The binder, an antibody Fv, covered a patch of a Bacillota copper chaperone where a loop bearing methionine and cysteine ran into a helix, flanked by a histidine- and lysine-bearing loop and the end of a second helix.

Target sequence: MVKTILKIEGMMCGMCESHINAAIRKHFDVKKVKSSHKKGQTVIVSYEKIDTRALKKVIDETGYTLKSVEQSEDE

Starting design: VH: QVQLQESGPGLVKPSQTLSLTCSFSGFSTTIKAVTWGWIRQPSGKGLEWLAHILLDGDTYYNPSLKSRLTISKDTSKNQVSLKITSVTAADTAVYFCAHTVNVAPLRSYWGQGTLVTVSS VL: DIQMTQSTSSLSASVGDRVTITCRASQSIDKYLNWYQQKPGKAVKLLIYYASRLASGVPSRFSGSGSGTDYTLTISSLQQEDFATYFCQQDDDYHLTFGQGTKLEIK

A model of the two together, with the target as the first chain:
């Protein structure tokens, strides 16, 4: 299992979480995705690592700004 | 510039299905974090959110009305539609459509509203 | 759901007055609060988002403040065109909820 943490700028509402979650689910094979507009953060759980260039492209297309990506493998 | 115009039946009999259409133009194609929604206002009362639809087609409904509501979008016609089943007098209201850009700076554009009366 | 309350349903004022309209949420909404202006026969207009940020094209006499559950809209010097109904609306949740409105009337 891979945990990917995104820091995202531009989330100003509850609906913003839905936009990001939908964009991630549409473009990647993920087990879980949860976004918090209060934290400016999206947490993704997937079986395999997600290409960070692809993440940036998908987030940029929404109109939000991807600030950082941290990935870690669960044991 | 963003423009929205609601179109509705004016008068609907109880137990029938109310159908509303919103024609929209002037929206940005570069920002995809956008929603179209429906809000209603009974005479002399507050605003009640009904539904949202996202650019990709995902839908969100007011939980108290969810079983009666259907929102849909026809991108080729630049239209968003709302259906409300089994209407009663309580559904009499001015119905607004709105377009929101859900990225800072937040932008929200509303139509002028259309009155729908439910009466026998 | 998050309930929004505007305790004053109508308010009388004169041109030039400083006017304050209040809004309270049933739980903390962390400044995810918008203000709208509604005039009869016209499209509803966004004035303030994120509690205090002025929407594009809105005159600087409008301002917003607050945090947690308590929020205010202030008009620093009331103009003739400002007589309208004002609604607060939270967007901390996807289930949008509105205050019942405060009608600002000419005295």
């Amino acid at each position: 299992m891979v945990k990917t943490i995104l820091k995202i700028e531009g989330m100003m509402c509850g609906m913003c979480e839905s936009h990001i979650n939908a964009a991630i689910r549409k473009h990647f094979d993920v087990k879980k995705v949860k976004s918090s507009h209060k934290k400016g953060q999206t947490v993704i759980v997937s079986y395999e690592k997600i290409d960070t260039r692809a993440l940036k492209k998908v987030i940029d297309e929404t109109g939000y700004t991807l600030k950082s990506v941290e990935q870690s493998e669960d044991e | 510039q963003v423009q929205l115009q609601e179109s509705g039946p004016g008068l609907v009999k109880p137990s029938q299905t109310l159908s509303l259409t919103c024609s929209f133009s002037g929206f940005s194609t570069t920002i995809k974090a956008v929603t179209w929604g429906w809000i209603r206002q009974p005479s002399g009362k507050g605003l009640e959110w009904l539904a949202h639809i996202l650019l990709d087609g995902d839908t969100y409904y007011n939980p108290s009305l969810k079983s009666r509501l259907t929102i849909s979008k026809d991108t080729s016609k630049n239209q968003v539609s709302l259906k409300i089943t089994s209407v009663t007098a309580a559904d009499t209201a001015v119905y607004f459509c709105a377009h929101t850009v859900n990225v800072a700076p937040l932008r929200s554009y509303w139509g002028q509203g259309t009155l729908v009366t439910v009466s026998s | 759901d998050i309930q929004m309350t505007q305790s004053t349903s109508s308010l009388s004022a004169s041109v030039g007055d400083r006017v304050t309209i209040t809004c309270r949420a049933s739980q903390s909404i962390d400044k995810y609060l918008n203000w709208y202006q509604q005039k009869p026969g016209k499209a509803v207009k966004l004035l303030i988002y994120y509690a205090s940020r002025l929407a594009s094209g809105v005159p600087s006499r409008f301002s917003g403040s607050g945090s947690g559950t308590d929020y205010t809209l202030t008009i620093s010097s009331l103009q003739q065109e400002d007589f309208a109904t004002y609604f607060c609306q939270q967007d901390d949740d996807y289930h949008l909820t509105f205050g019942q409105g405060t009608k600002l009337e000419i005295k």

HC and LC mark the binder's heavy and light chains, each numbered sequentially; residues without a chain label belong to the target. Every structure and outcome here reflects a computational prediction of the interface, not a laboratory measurement.

## Design 1: HC Ala104 and Leu106

HC Ala104 to Pro and HC Leu106 to Phe, both in CDR-H3, together came out ahead of the starting design in the prediction. Proline, which has no backbone NH, lost alanine's hydrogen bond with Gly10 but rested against Gly10 and Met12. Phenylalanine reached Met12 and Cys13, where leucine had made no lasting contact. LC Arg53 also met Met12, while HC Lys32 lost its backbone hydrogen bond with Thr62.

Better enclosure of the sulfur-bearing side chains may have outweighed the lost bonds, though neither mutation could be credited alone. This design became the current lead.

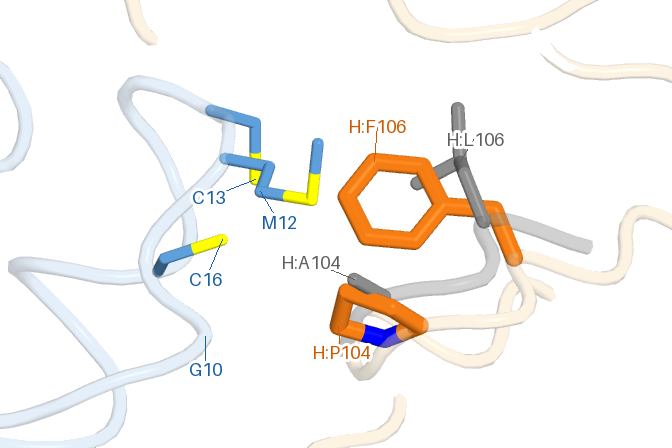
HC Ala104 to Pro and HC Leu106 to Phe near Gly10, Met12 and Cys13, with old side chains gray, new ones orange and target residues blue. Only one of the repeated predictions is pictured each time, with dashes for its possible hydrogen bonds; the text follows the consensus of the predictions, so the two can differ.

## Design 2: HC Leu55

The predicted effect of HC Leu55 to Glu, in CDR-H2, was positive. Neither residue engaged the target steadily, although LC Tyr32 gained a contact with Cys13 elsewhere. Local contacts did not explain the improvement. The mutation was carried forward.

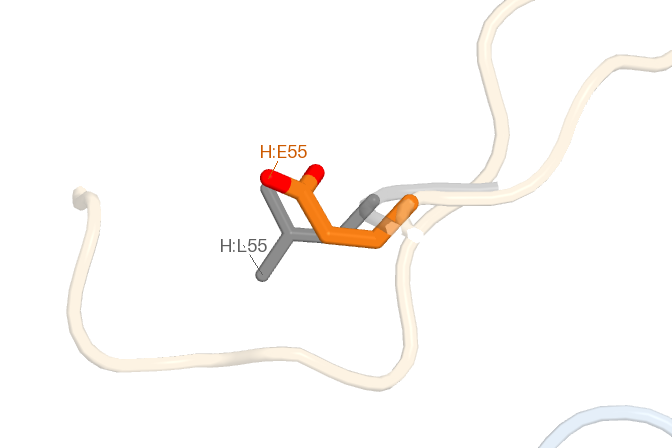
HC Leu55 to Glu, with no target residue close enough to be drawn.

## Design 3: LC Tyr94

LC Tyr94 to Gln, in CDR-L3, finished about level with the current lead. Tyrosine had only grazed Met15, whereas glutamine lay against Gly14 and Met15 and hydrogen-bonded to the Gly14 backbone. The added contacts brought no evident advantage, and tyrosine stayed.

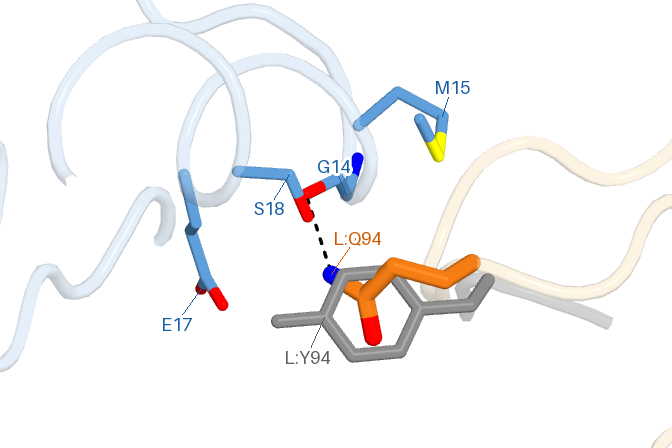
LC Tyr94 to Gln beside Gly14, Met15, Glu17 and Ser18.

## Design 4: HC Val34 and LC Tyr94

Combining HC Val34 to Ala, in CDR-H1, with LC Tyr94 to Ala had a negative predicted effect. Before and after, the HC position just brushed His19 and the LC position Met15. The smaller side chains may have supported their loops less well, but the contacts showed neither a cause nor which mutation mattered. Both were dropped.

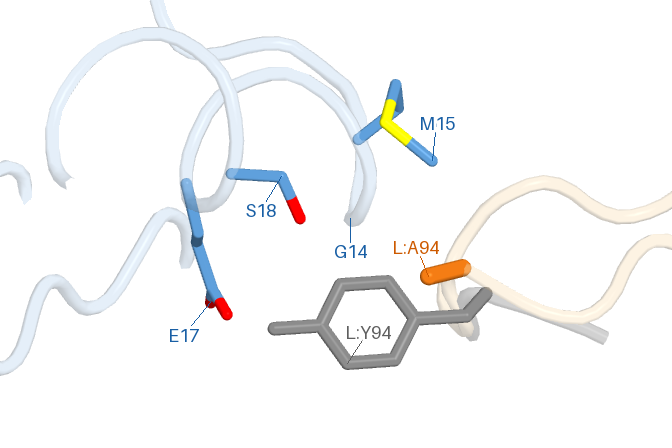
LC Tyr94 to Ala beside Gly14, Met15, Glu17 and Ser18.

## Design 5: HC His52

Changing HC His52 to Leu, in CDR-H2, left the prediction essentially unchanged. Histidine had leaned on Met15, which leucine scarcely reached, suggesting that this contact contributed little. The current lead stood.

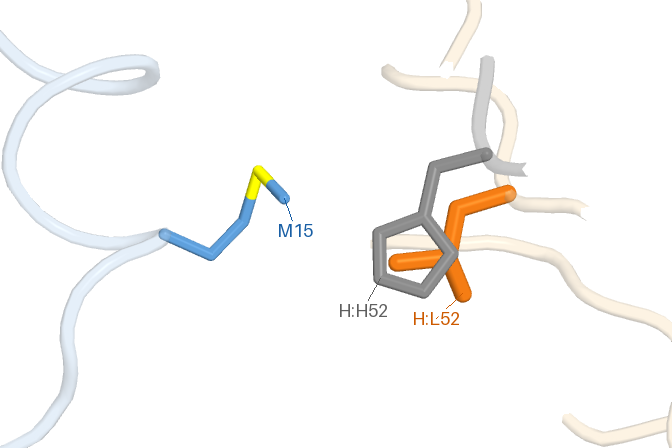
HC His52 to Leu next to Met15.

## Design 6: HC Asn102

With HC Asn102 to Met, in CDR-H3, the design came out far behind in the prediction. Asparagine had sat against Cys13 and His19, hydrogen-bonding to His19 and, through its backbone, to Tyr64. Methionine touched Cys13, Met15 and Cys16 but made neither bond, and the hydrogen bond from HC Tyr60 to Ser18 also disappeared.

A longer, nonpolar side chain apparently could not replace the amide's polar fit, even with new salt bridges from HC Asp56 and HC Asp58 to Lys26. Asparagine was retained.

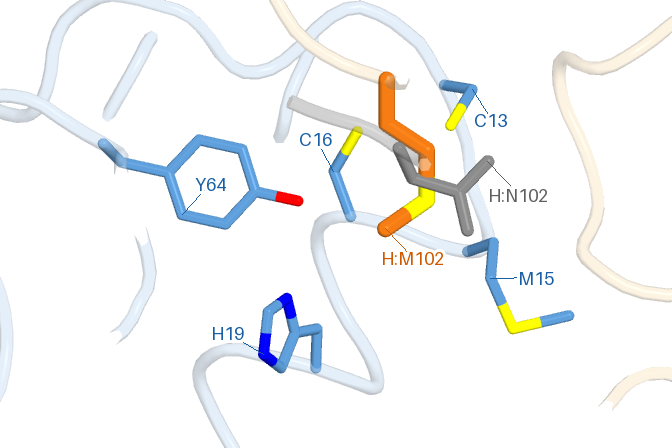
HC Asn102 to Met among Cys13, Met15, Cys16, His19 and Tyr64.

## Design 7: HC Leu54

For HC Leu54 to Gly, in CDR-H2, the predicted effect was negative. Leucine had covered Ser18 and His19 on the target helix; glycine, lacking a side chain, held no steady contact. Losing that cover probably cost more than a new salt bridge from HC Asp56 to Lys26 returned, and the mutation was discarded.

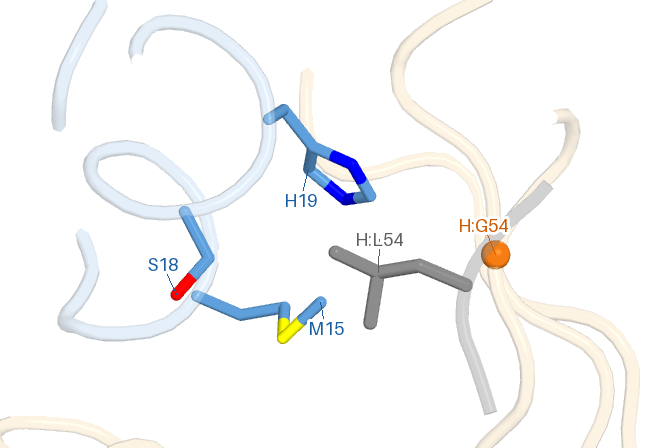
HC Leu54 to Gly opposite Met15, Ser18 and His19.

## Design 8: LC Asp91

LC Asp91 to Asn, in CDR-L3, came out ahead in the prediction. Both residues contacted Cys13 and shared a backbone hydrogen bond with Gly14, and HC Leu54 lost touch with Ser18, so no new contact accounted for the gain. One plausible reading was that a neutral amide tolerated partial burial beside Cys13 better than a charged carboxylate. The mutation joined the current lead.

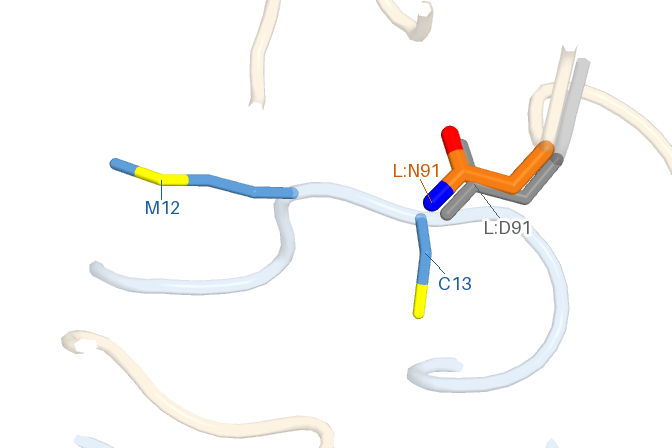
LC Asp91 to Asn near Met12 and Cys13.

## Design 9: HC Val34

HC Val34 to Ile put the design behind in the prediction. Like valine, isoleucine only skimmed His19, and contacts gained elsewhere, HC Leu54 with Ser18 and LC Tyr32 with Lys38, did not explain the decline. The extra bulk may have disturbed packing within the binder. Valine remained.

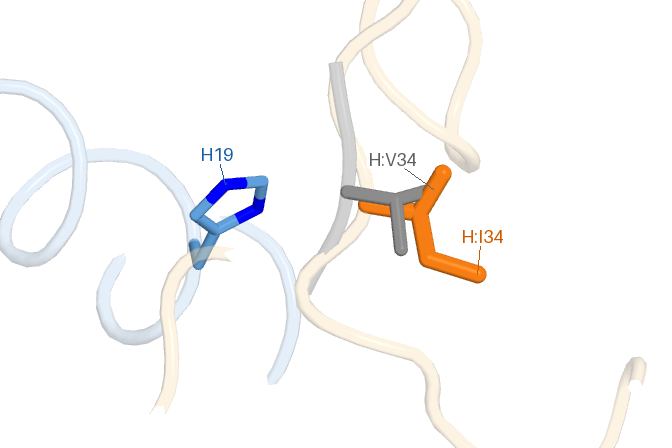
HC Val34 to Ile near His19.

## Design 10: HC Asn102

The mutation HC Asn102 to Pro had a negative predicted effect. Proline met Cys16 but gave up asparagine's contact with Cys13 and its hydrogen bonds to His19 and Tyr64. HC Phe106 also came away from Met12 and Cys13, while CDR-H1 gained backbone hydrogen bonds with Glu61 and Thr62. As with methionine, the missing polar bonds at this position were a likely cause, and the current lead was kept.

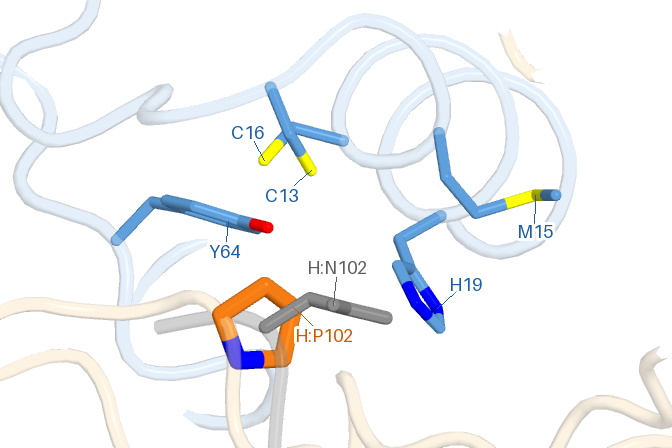
HC Asn102 to Pro among Cys13, Met15, Cys16, His19 and Tyr64.

## Design 11: LC Asp93

LC Asp93 to Ser, in CDR-L3, was neutral in the prediction. Neither side chain made a persistent contact, so removing this charge presumably mattered little to the interface. It was not carried forward.

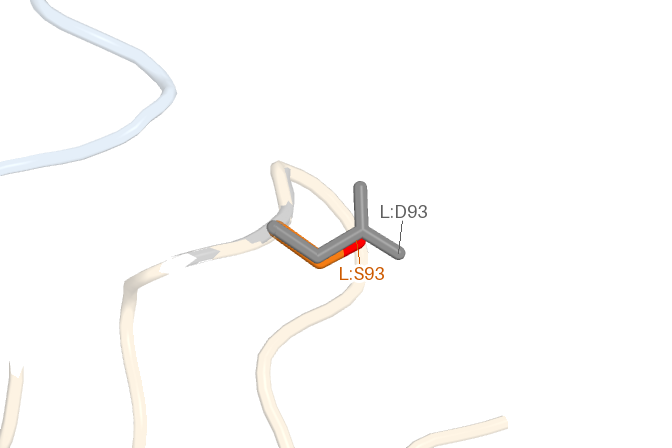
LC Asp93 to Ser, with no target residue near enough to be shown.

## Design 12: HC Leu54

The prediction hardly moved with HC Leu54 to Ile. Leucine had lain against Met15 and His19, and isoleucine settled against Ser18 and His19, while LC Tyr94 picked up Met15 and HC Asp56 reached Ala22. An aliphatic side chain of equal size seemed to cover the helix about as well. Leucine stayed.

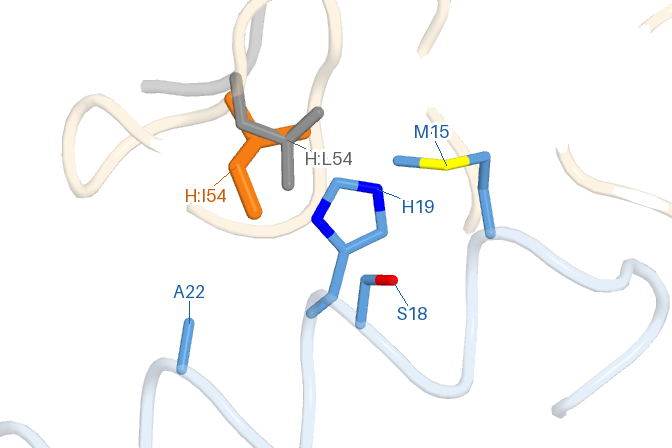
HC Leu54 to Ile facing Met15, Ser18, His19 and Ala22.

## Design 13: HC Tyr60 and Val101

Together, HC Tyr60 to Phe in CDR-H2 and HC Val101 to Ile in CDR-H3 came out behind in the prediction. Phenylalanine touched Met15 and Ser18 but lacked the hydroxyl for tyrosine's hydrogen bond to Ser18. HC position 101 had no stable target contact in either form. The lost bond was the more visible explanation, although an internal effect of isoleucine could not be excluded. Neither mutation was kept.

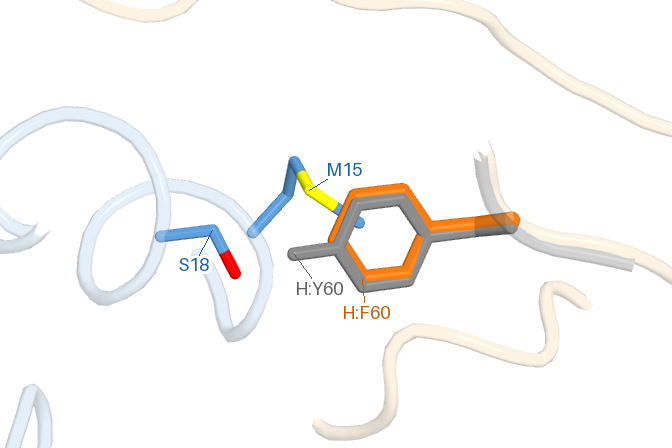
HC Tyr60 to Phe beside Met15 and Ser18.

## Design 14: HC Ala33

The predicted effect of HC Ala33 to Leu, in CDR-H1, was strongly negative. Leucine preserved alanine's contacts with His19 and Tyr64 and added Thr62, so lost contacts were not the explanation. The space between the two target rings probably suited a methyl group and little more. Alanine was retained.

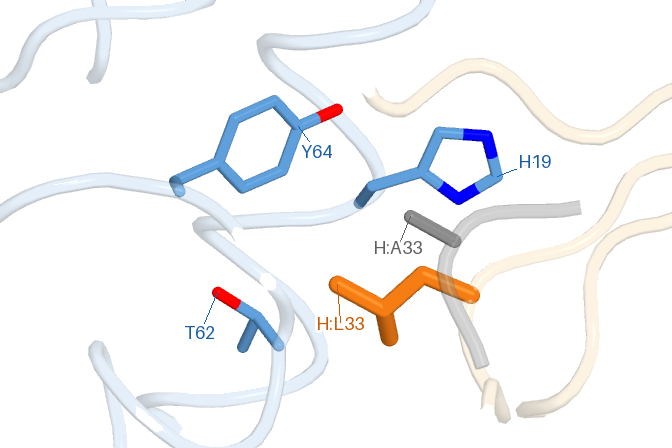
HC Ala33 to Leu against His19, Thr62 and Tyr64.

## Design 15: HC Leu54 and LC Asp92

Pairing HC Leu54 to Tyr with LC Asp92 to Thr, in CDR-L3, left the design far behind in the prediction. Tyrosine kept His19 and exchanged Met15 for Ser18. Threonine merely grazed Gly14 and His37, forfeiting aspartate's hydrogen bond to His37 and salt bridge with Lys38. HC Tyr60 also slipped off Met15, and LC Tyr49 off Met12. The lost charge pairing, the bulky ring or both could have been responsible, and the pair was rejected.

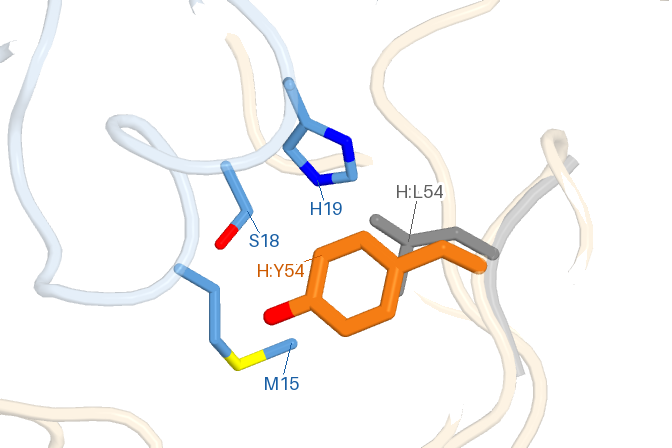
HC Leu54 to Tyr facing Met15, Ser18 and His19.

## What the predictions favored

Design 8 was the best overall, carrying HC Leu55 to Glu, HC Ala104 to Pro, HC Leu106 to Phe and LC Asp91 to Asn. It came out far ahead of the starting design, with a confidently predicted interface.

Final design: VH: QVQLQESGPGLVKPSQTLSLTCSFSGFSTTIKAVTWGWIRQPSGKGLEWLAHILEDGDTYYNPSLKSRLTISKDTSKNQVSLKITSVTAADTAVYFCAHTVNVPPFRSYWGQGTLVTVSS VL: DIQMTQSTSSLSASVGDRVTITCRASQSIDKYLNWYQQKPGKAVKLLIYYASRLASGVPSRFSGSGSGTDYTLTISSLQQEDFATYFCQQNDDYHLTFGQGTKLEIK

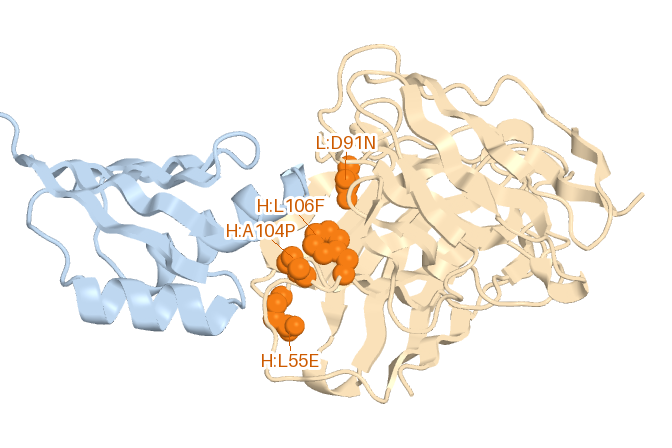
The final complex, with the target pale blue, the binder pale orange and the side chains that differ from the start as orange spheres.

Around Met12 and Cys13, the predictions favored a largely nonpolar enclosure: HC Pro104 and HC Phe106, tested only as a pair, alongside LC Tyr32, LC Tyr49 and LC Tyr50, with a neutral amide at LC position 91. Around His19 and the neighboring helix, they favored a small residue at HC position 33, leucine or isoleucine at HC position 54, and a hydrogen-bonding asparagine at HC position 102. The HC Tyr60 hydroxyl facing Ser18 and the LC Asp92 carboxylate facing His37 and Lys38 also appeared worth keeping, though that evidence came from paired mutations.

The changes to avoid were added bulk at HC position 33, removal of the side chain at HC position 54 and nonpolar replacement of HC Asn102. Positions with little or no target contact mattered too, with valine preferred at HC position 34 and glutamate over leucine at HC position 55. Extra contacts alone were no assurance of a better prediction.